# Editing a minibinder against a cysteine proteinase inhibitor

Our target is a cysteine proteinase inhibitor from Lamiales.

Target sequence: MDNLIFDQKAYSEYMDDLNYSQGFYVTPGRDGSVLVGRIRRVGEYSGDLYRKAEQAARFAVEEHNKEEGEKGLLKFLRIVNLNVEPAAAAVYYITMAAADSAGETCHYQAKVWEKINTGYKLQIFRLAPYWLKFSDKLANNFCCIRIDKLMPWMNESYIYYKCFYRAHKELLGVEVVHNEQRGSGRGVLWFKTWAEAESVVNKYAGKMMPSTNMFYEFDLNISP

Starting minibinder: MKIYLDLPPNPSEELLREIDEVLKKYGLKIVDPNGIYVEADSLTEEEVADLLEELDEVFSKAQ

The two are predicted to dock like this:
């Protein structure tokens, strides 16, 4: 039986986002509300929980390195997005930046279960589905467009899973860069062809970005 | 801000008591028994983070 925690529409949206992203994206609550008892997004202000998540991320990279051997060696750099689920003790859904053996920073997703009094178990480790490696960009003549005026909380997970969930067939990659001094960010969206890029712009132009009162601010200049 | 509690259909009295104990530490109480949530407008961001971690621990034990 559903325990109606917010209004029915908000709960359904939350569950859809959670299921679709396999836990790597969580819908922000209306008016800043938060749900406890299920998976929720956690920021740096959560102190101990965030530090525990960094430990889980390092564990995940170490486990990956053992299993993949020399080809897949990675170095953990930082958490990009964190969701945590209370589950005897916790499950961490970590989007992280890690450097590969060539020194390239990519985004990876890890799901790590912290068992009560036992330790960690790695359940998922993969390149983030929105990440387009530099080598692929060099080997191809991919197109890109930009989205301007992103809020500081708007990261690749939000852009990929929430904003453009209906465009995953066209969208090859998402990168977000925040300029701390301006207080705003820029997203770069990669596509195989200009026709596909134009199709996405036309589909979203004039619409509000999800969970905000802001419109998509596309920059029609196609240079990164 | 509203903090919603995802309770199981028939929550144990112990679970409810542990939640209440955490809320009382912060001077909070449940606003709507049917849609169980609390208003945390009186708390700072740091207090909210601490509260959420304590509630996470309560729910973790209920798993």
């Amino acid at each position: 039986m559903d325990n109606l925690i917010f209004d029915q529409k908000a709960y359904s949206e939350y569950m859809d986002d959670l299921n679709y992203s396999q836990g790597f994206y969580v819908t922000p609550g209306r008016d800043g509300s938060v749900l406890v008892g299920r998976i929720r997004r956690v920021g740096e202000y959560s102190g101990d929980l965030y530090r525990k998540a960094e430990q889980a991320a390092r564990f995940a990279v170490e486990e990956h390195n053992k299993e993949e051997g020399e080809k897949g060696l990675l170095k953990f750099l930082r958490i990009v997005n964190l969701n945590v689920e209370p589950a005897a003790a916790a499950v961490y859904y970590i989007t992280m930046a890690a450097a590969d053996s060539a020194g390239e920073t990519c985004h990876y997703q890890a799901k790590v279960w912290e068992k009560i009094n036992t330790g960690y178990k790695l359940q998922i480790f993969r390149l983030a589905p929105y990440w387009l490696k530099f080598s692929d960009k060099l080997a191809n003549n991919f197109c890109c467009i930009r989205i301007d005026k992103l809020m500081p909380w708007m990261n690749e997970s939000y852009i990929y899973y929430k904003c453009f969930y209906r465009a995953h067939k066209e969208l090859l990659g998402v990168e977000v860069v925040h300029n701390e001094q301006r207080g705003s960010g820029r997203g770069v969206l990669w596509f195989k062809t200009w026709a596909e890029a134009e199709s996405v712009v036309n589909k979203y132009a004039g619409k509000m970005m999800p969970s905000t009162n802001m419109f998509y601010e596309f920059d029609l200049n196609i240079s990164p | 801000m509203k903090i919603y509690l995802d309770l199981p259909p028939n929550p144990s009295e112990e679970l409810l008591r542990e939640i209440d104990e955490v809320l009382k530490k912060y001077g909070l109480k449940i606003v709507d028994p049917n849609g169980i949530y609390v208003e945390a407008d009186s708390l700072t961001e740091e207090e909210v983070a601490d509260l959420l971690e304590e509630l996470d621990e309560v729910f973790s034990k209920a798993q």

Every structure and binding effect I describe is a computed prediction rather than a measurement.

## Y4W, E45R and D56E

Here's my read on Y4W, E45R and D56E: probably a large loss in affinity. In the starting design, our current lead, Tyr4 sits on the binder's first strand. It packs against target Ile5, Phe6, Ser33 and Leu35, and its backbone hydrogen-bonds with target Val34 and Val36. On the binder's second helix, Asp56 forms a salt bridge with target Arg40, while Glu45 only grazes the target.

The variant has no reliable pose. A bulkier ring or a longer acid might fit poorly, but I can't separate the edits.

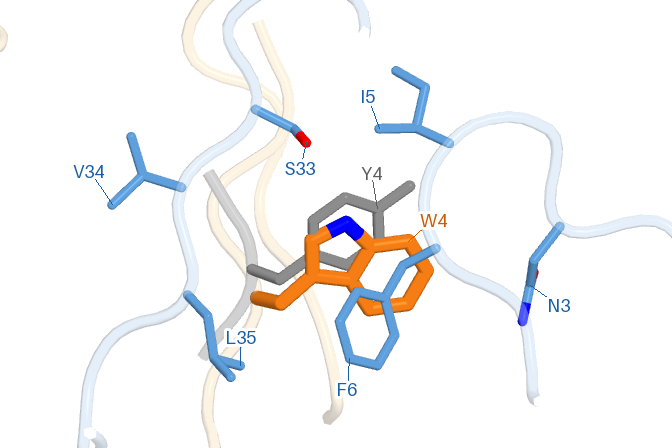
Y4W near target Ile5, Phe6, Ser33 and Leu35, with the old side chain gray, the new one orange and target residues blue. Throughout, dashed lines are the polar contacts of just the one model drawn; some don't hold up in repeat predictions, and the text doesn't count them.

## F59L

For F59L, the predicted call is weaker binding. Binder Phe59, on the second helix, rests against target Val36, Gly37 and Pro86. With leucine, the model finds no convincing placement. Leucine is still hydrophobic, so I infer that this patch needs the reach or flat face of the ring.

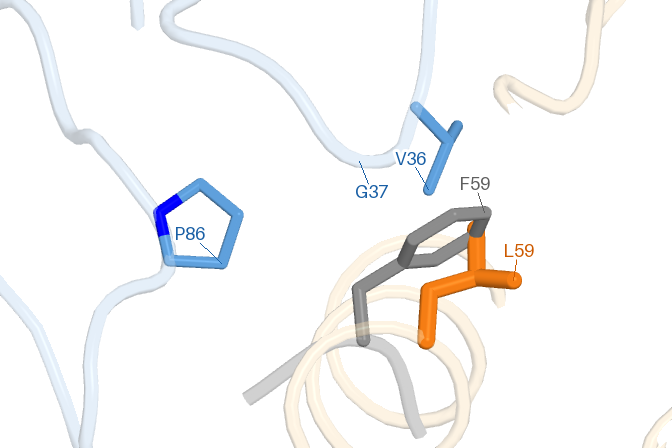
F59L beside target Val36, Gly37 and Pro86.

## Y4A, E53R and F59L

The short version for Y4A, E53R and F59L: likely much worse binding. The binder gives up the rings at positions 4 and 59. Its Glu53, on the second helix, packs against target Leu49 and lies near the like charge of Asp48, so arginine could relieve some repulsion. Any such benefit is hidden, since no dependable pose emerges.

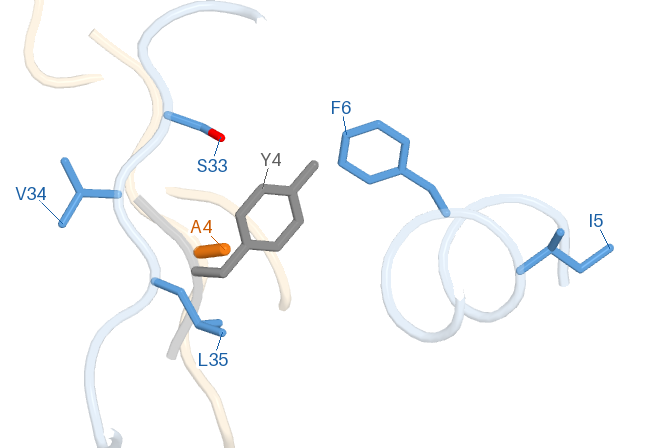
Y4A with target Ile5, Phe6, Ser33, Val34 and Leu35.

## M1Y and E53Y

Next to the current lead, the M1Y and E53Y variant is predicted to bind worse. The binder's terminal Met1 packs on target Val34, and tyrosine replaces its flexible chain with a rigid ring. Tyrosine at binder position 53 removes the charge near target Asp48 but adds bulk. The pose is uncertain, so I can't say which ring is the trouble.

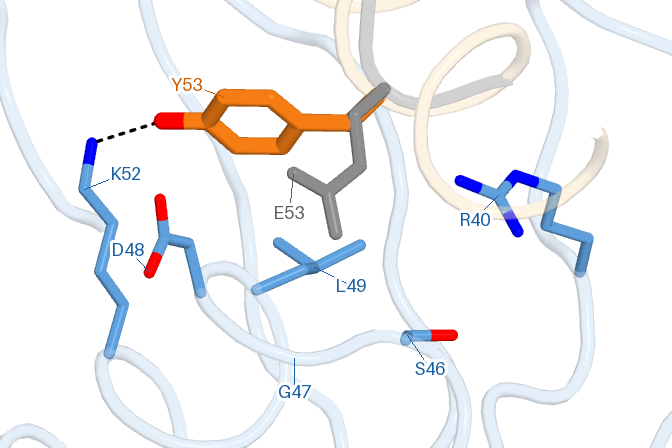
E53Y near target Gly47, Asp48, Leu49 and Lys52.

## D6E, L52H and E53N

Introducing D6E, L52H and E53N sharply lowers the predicted affinity. Binder Asp6, in the loop after the first strand, forms a salt bridge with target Arg38 and packs against Ile5, Leu35 and Gly37. Binder Leu52, on the second helix, lies against target Val34 and Arg40.

Glutamate lengthens the acid, histidine makes a hydrophobic contact more polar, and asparagine neutralizes position 53. With no trustworthy pose, the blame stays unassigned.

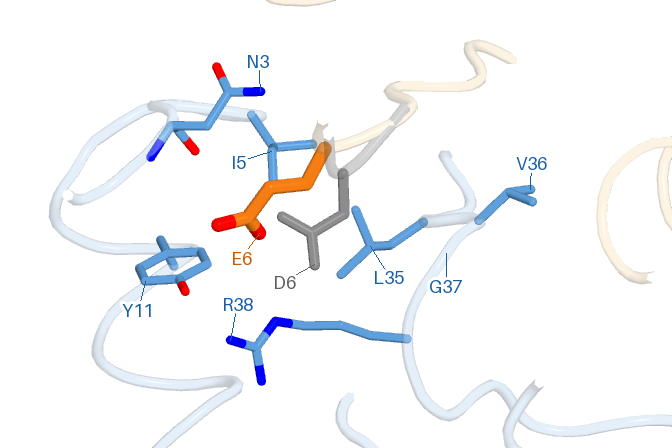
D6E, overlaid on the earlier design's pose, near target Ile5, Leu35, Gly37 and Arg38.

## D6A and Q63S

Here's my read on D6A and Q63S: probably a gain in affinity. Binder Ala6 gives up the salt bridge and the contact with target Ile5. It keeps the packing on Leu35, Gly37 and Arg38 and the backbone hydrogen bond to Val36. At the binder's other end, Gln63 packed on target Ala87, whereas Ser63 hydrogen-bonds to the backbone of Ala88. Binder Glu53 also loses its contact with target Leu49.

Either edit could drive the gain, but the Arg38 salt bridge appears dispensable here. Both go into the current lead.

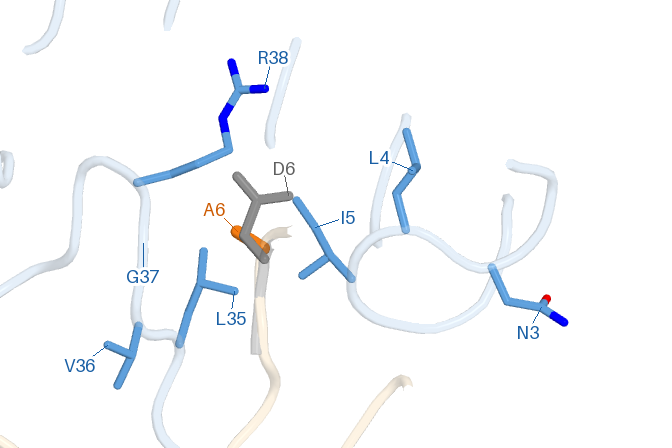
D6A beside target Leu35, Val36, Gly37 and Arg38.

## A6K and F59L

For A6K and F59L, the predicted call is far weaker binding, with no settled pose. Lysine at binder position 6 would bring a long, positive chain toward target Arg38. F59L was already unfavorable alone, and the larger drop here suggests that lysine adds a cost, though the lead has changed in between.

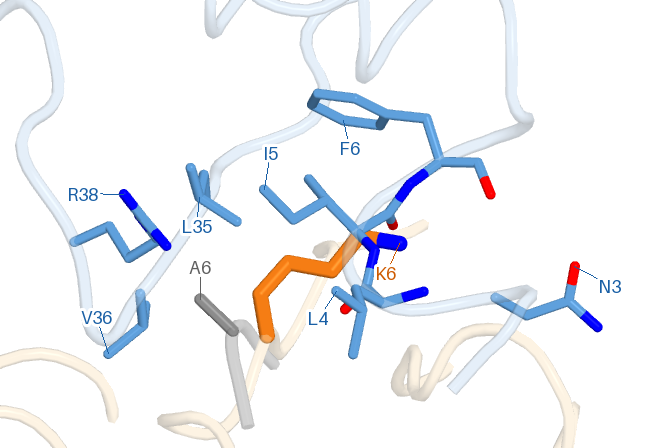
A6K, overlaid on the earlier design's pose, near target Leu35, Val36 and Arg38.

## F59S

The short version for F59S: likely much worse binding. Small, polar serine can hardly cover target Val36, Gly37 and Pro86 as binder Phe59 does, and the model cannot place the variant securely. Together with the leucine result, this points to a need for a large nonpolar surface.

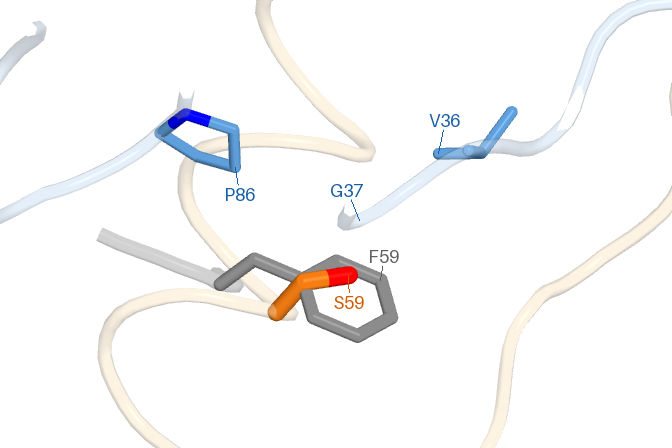
F59S with target Val36, Gly37 and Pro86.

## Y4F

Next to the current lead, the Y4F variant is expected to bind worse. Binder Phe4 keeps the backbone hydrogen bonds to target Val34 and Val36 and the packing on Leu35, but loses contact with Ser33. Elsewhere, binder Pro9 now meets target Phe6, and binder Leu16 meets target Met1, evidently without making up the difference. Only a hydroxyl has gone, so I suspect it helps seat the ring.

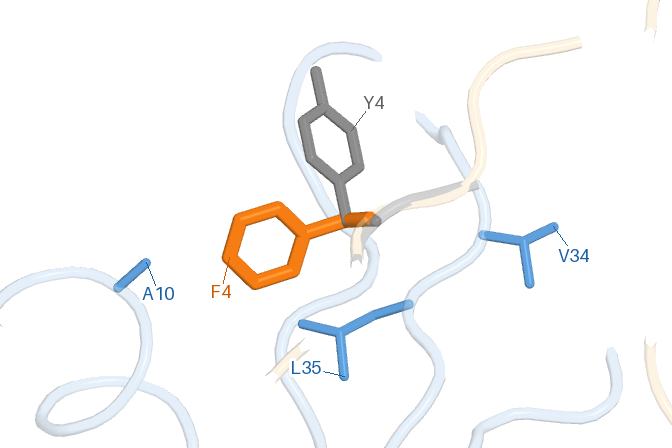
Y4F near target Ala10, Val34 and Leu35, with the old binder overlaid on the new pose.

## M1W, K2Y and I3W

Introducing M1W, K2Y and I3W greatly lowers the predicted affinity. In the lead, binder Met1 packs on target Val34, binder Lys2 pairs with that residue's backbone, and binder Ile3 just brushes target Val34 and Val36. The variant has no credible pose. Three large rings in a row may crowd the strand pairing, though none is tested alone.

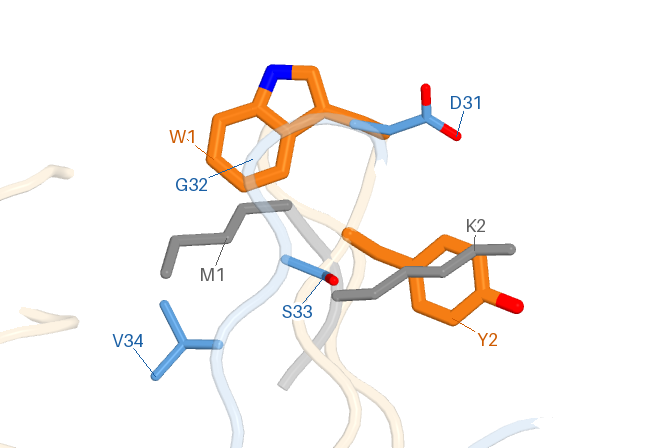
K2Y and M1W, overlaid on the earlier design's pose, near target Asp31, Gly32, Ser33 and Val34.

## I30T, I36K and D50K

Here's my read on I30T, I36K and D50K: probably a gain in affinity. In a binder loop, Ile36 packed on target Asn3, while Lys36 only skims target Asp2 and Leu4. Binder positions 30, in a loop, and 50, on the second helix, make no lasting target contact before or after.

The binder becomes less hydrophobic and more positive, but the contacts don't explain the gain. All three edits join the current lead.

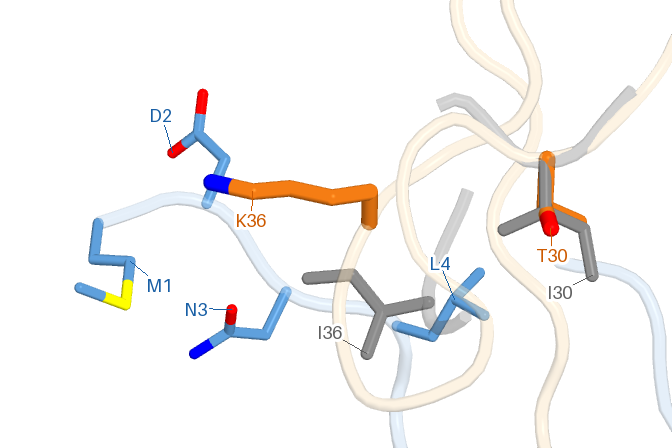
I36K and I30T with target Met1, Asp2, Asn3 and Leu4, the old binder overlaid on the new pose.

## S60F

For S60F, the predicted call is stronger binding. Ser60, on the binder's second helix, touched target Pro86 and hydrogen-bonded to its backbone. Phenylalanine trades that bond for packing across target Leu49, Val84, Pro86, Ala89 and Ala90. I infer that covering this nonpolar patch is worth more than the bond.

The pose shifts too. Binder Glu53 gains a hydrogen bond to the backbone of target Asp48. Binder Ser63 now packs on target Pro86 and bonds to the Ala87 backbone, while binder Leu55 leaves target Val36. S60F is carried forward.

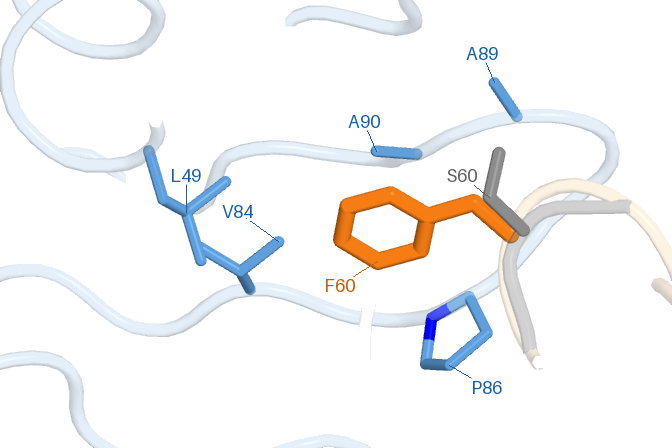
S60F among target Leu49, Val84, Pro86, Ala89 and Ala90, with the old binder overlaid on the new pose.

## E18D, E39D and E46R

The short version for E18D, E39D and E46R: likely better binding. These sit on the binder's first helix, second strand and second helix, respectively. Two acids shorten and another becomes a base, but none holds a target contact before or after, so the contacts offer no explanation. This variant becomes the current lead.

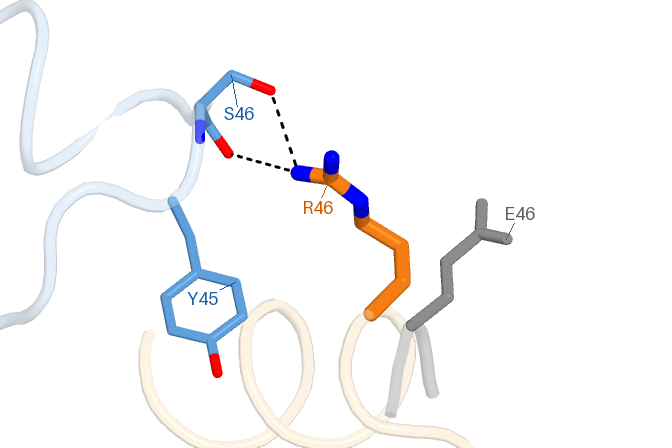
E46R with target Tyr45 and Ser46.

## K36Y, R46D and F60R

Next to the current lead, the K36Y, R46D and F60R variant is predicted to bind far worse. Binder position 36 only grazes target Phe6 either way, and position 46 still has no stable contact. Binder Arg60 keeps target Pro86, Ala89 and Ala90, but loses Leu49 and Val84 and brings positive charge near Lys52. Binder Glu53 and Ser63 also stop packing on target Leu49 and Pro86, respectively.

Arginine on a nonpolar patch is my main suspect, although this variant doesn't isolate it.

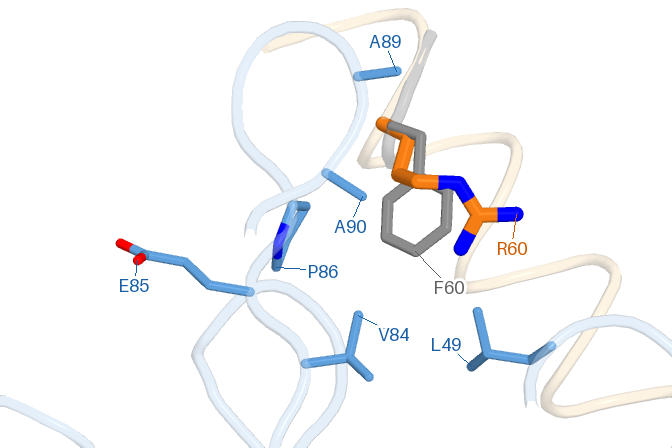
F60R near target Leu49, Val84, Pro86, Ala89 and Ala90.

## D20R

Introducing D20R leaves the predicted affinity about the same. Position 20, on the binder's first helix, makes no sustained target contact with either charge, which fits the lack of effect. The current lead keeps Asp20.

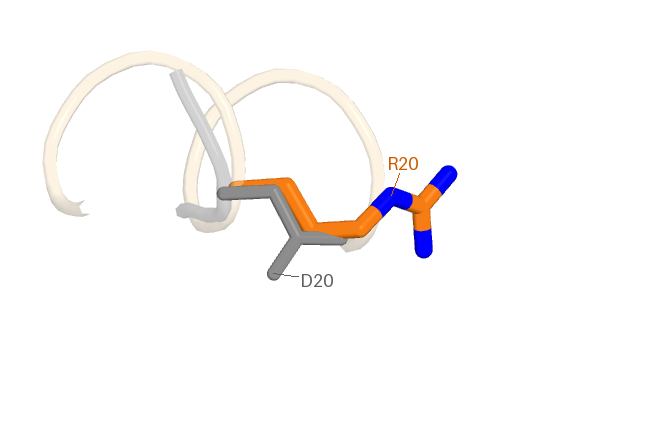
D20R, with no target residue close enough to be drawn.

## What this target wants

The best design carries D6A, E18D, I30T, I36K, E39D, E46R, D50K, S60F and Q63S. It is predicted to bind far better than the start, with a confidently modelled interface.

Final minibinder: MKIYLALPPNPSEELLRDIDEVLKKYGLKTVDPNGKYVDADSLTEREVAKLLEELDEVFFKAS

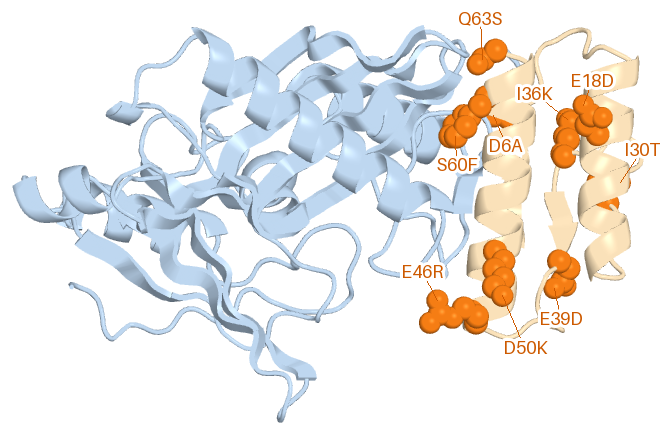
The final complex, with the target pale blue, the binder pale orange and side chains that differ from the start as orange spheres.

The predictions favor a binder whose backbone, at positions 2, 4 and 6, pairs with target Val34 and Val36. Tyrosine is preferred at binder position 4, against target Phe6, Ser33 and Leu35, and a small alanine suffices at position 6.

On the second helix, they favor neighboring aromatic rings: binder Phe59 over target Val36, Gly37 and Pro86, and binder Phe60 over the patch formed by Leu49, Val84, Pro86, Ala89 and Ala90. Binder Ser63 adds hydrogen bonds to the backbone of target Ala87 and Ala88. The final model also has binder Leu52 on target Val34 and Arg40, and salt bridges from binder Asp56 and Glu57 to target Arg40 and Lys52, respectively, though none of these is tested alone.

The clearest things to avoid are shrinking binder Phe59 and removing the Tyr4 hydroxyl. On weaker evidence from combined edits, the predictions also disfavor bulky rings at binder positions 1 to 3, long charged side chains at 6, and positive charge at 60.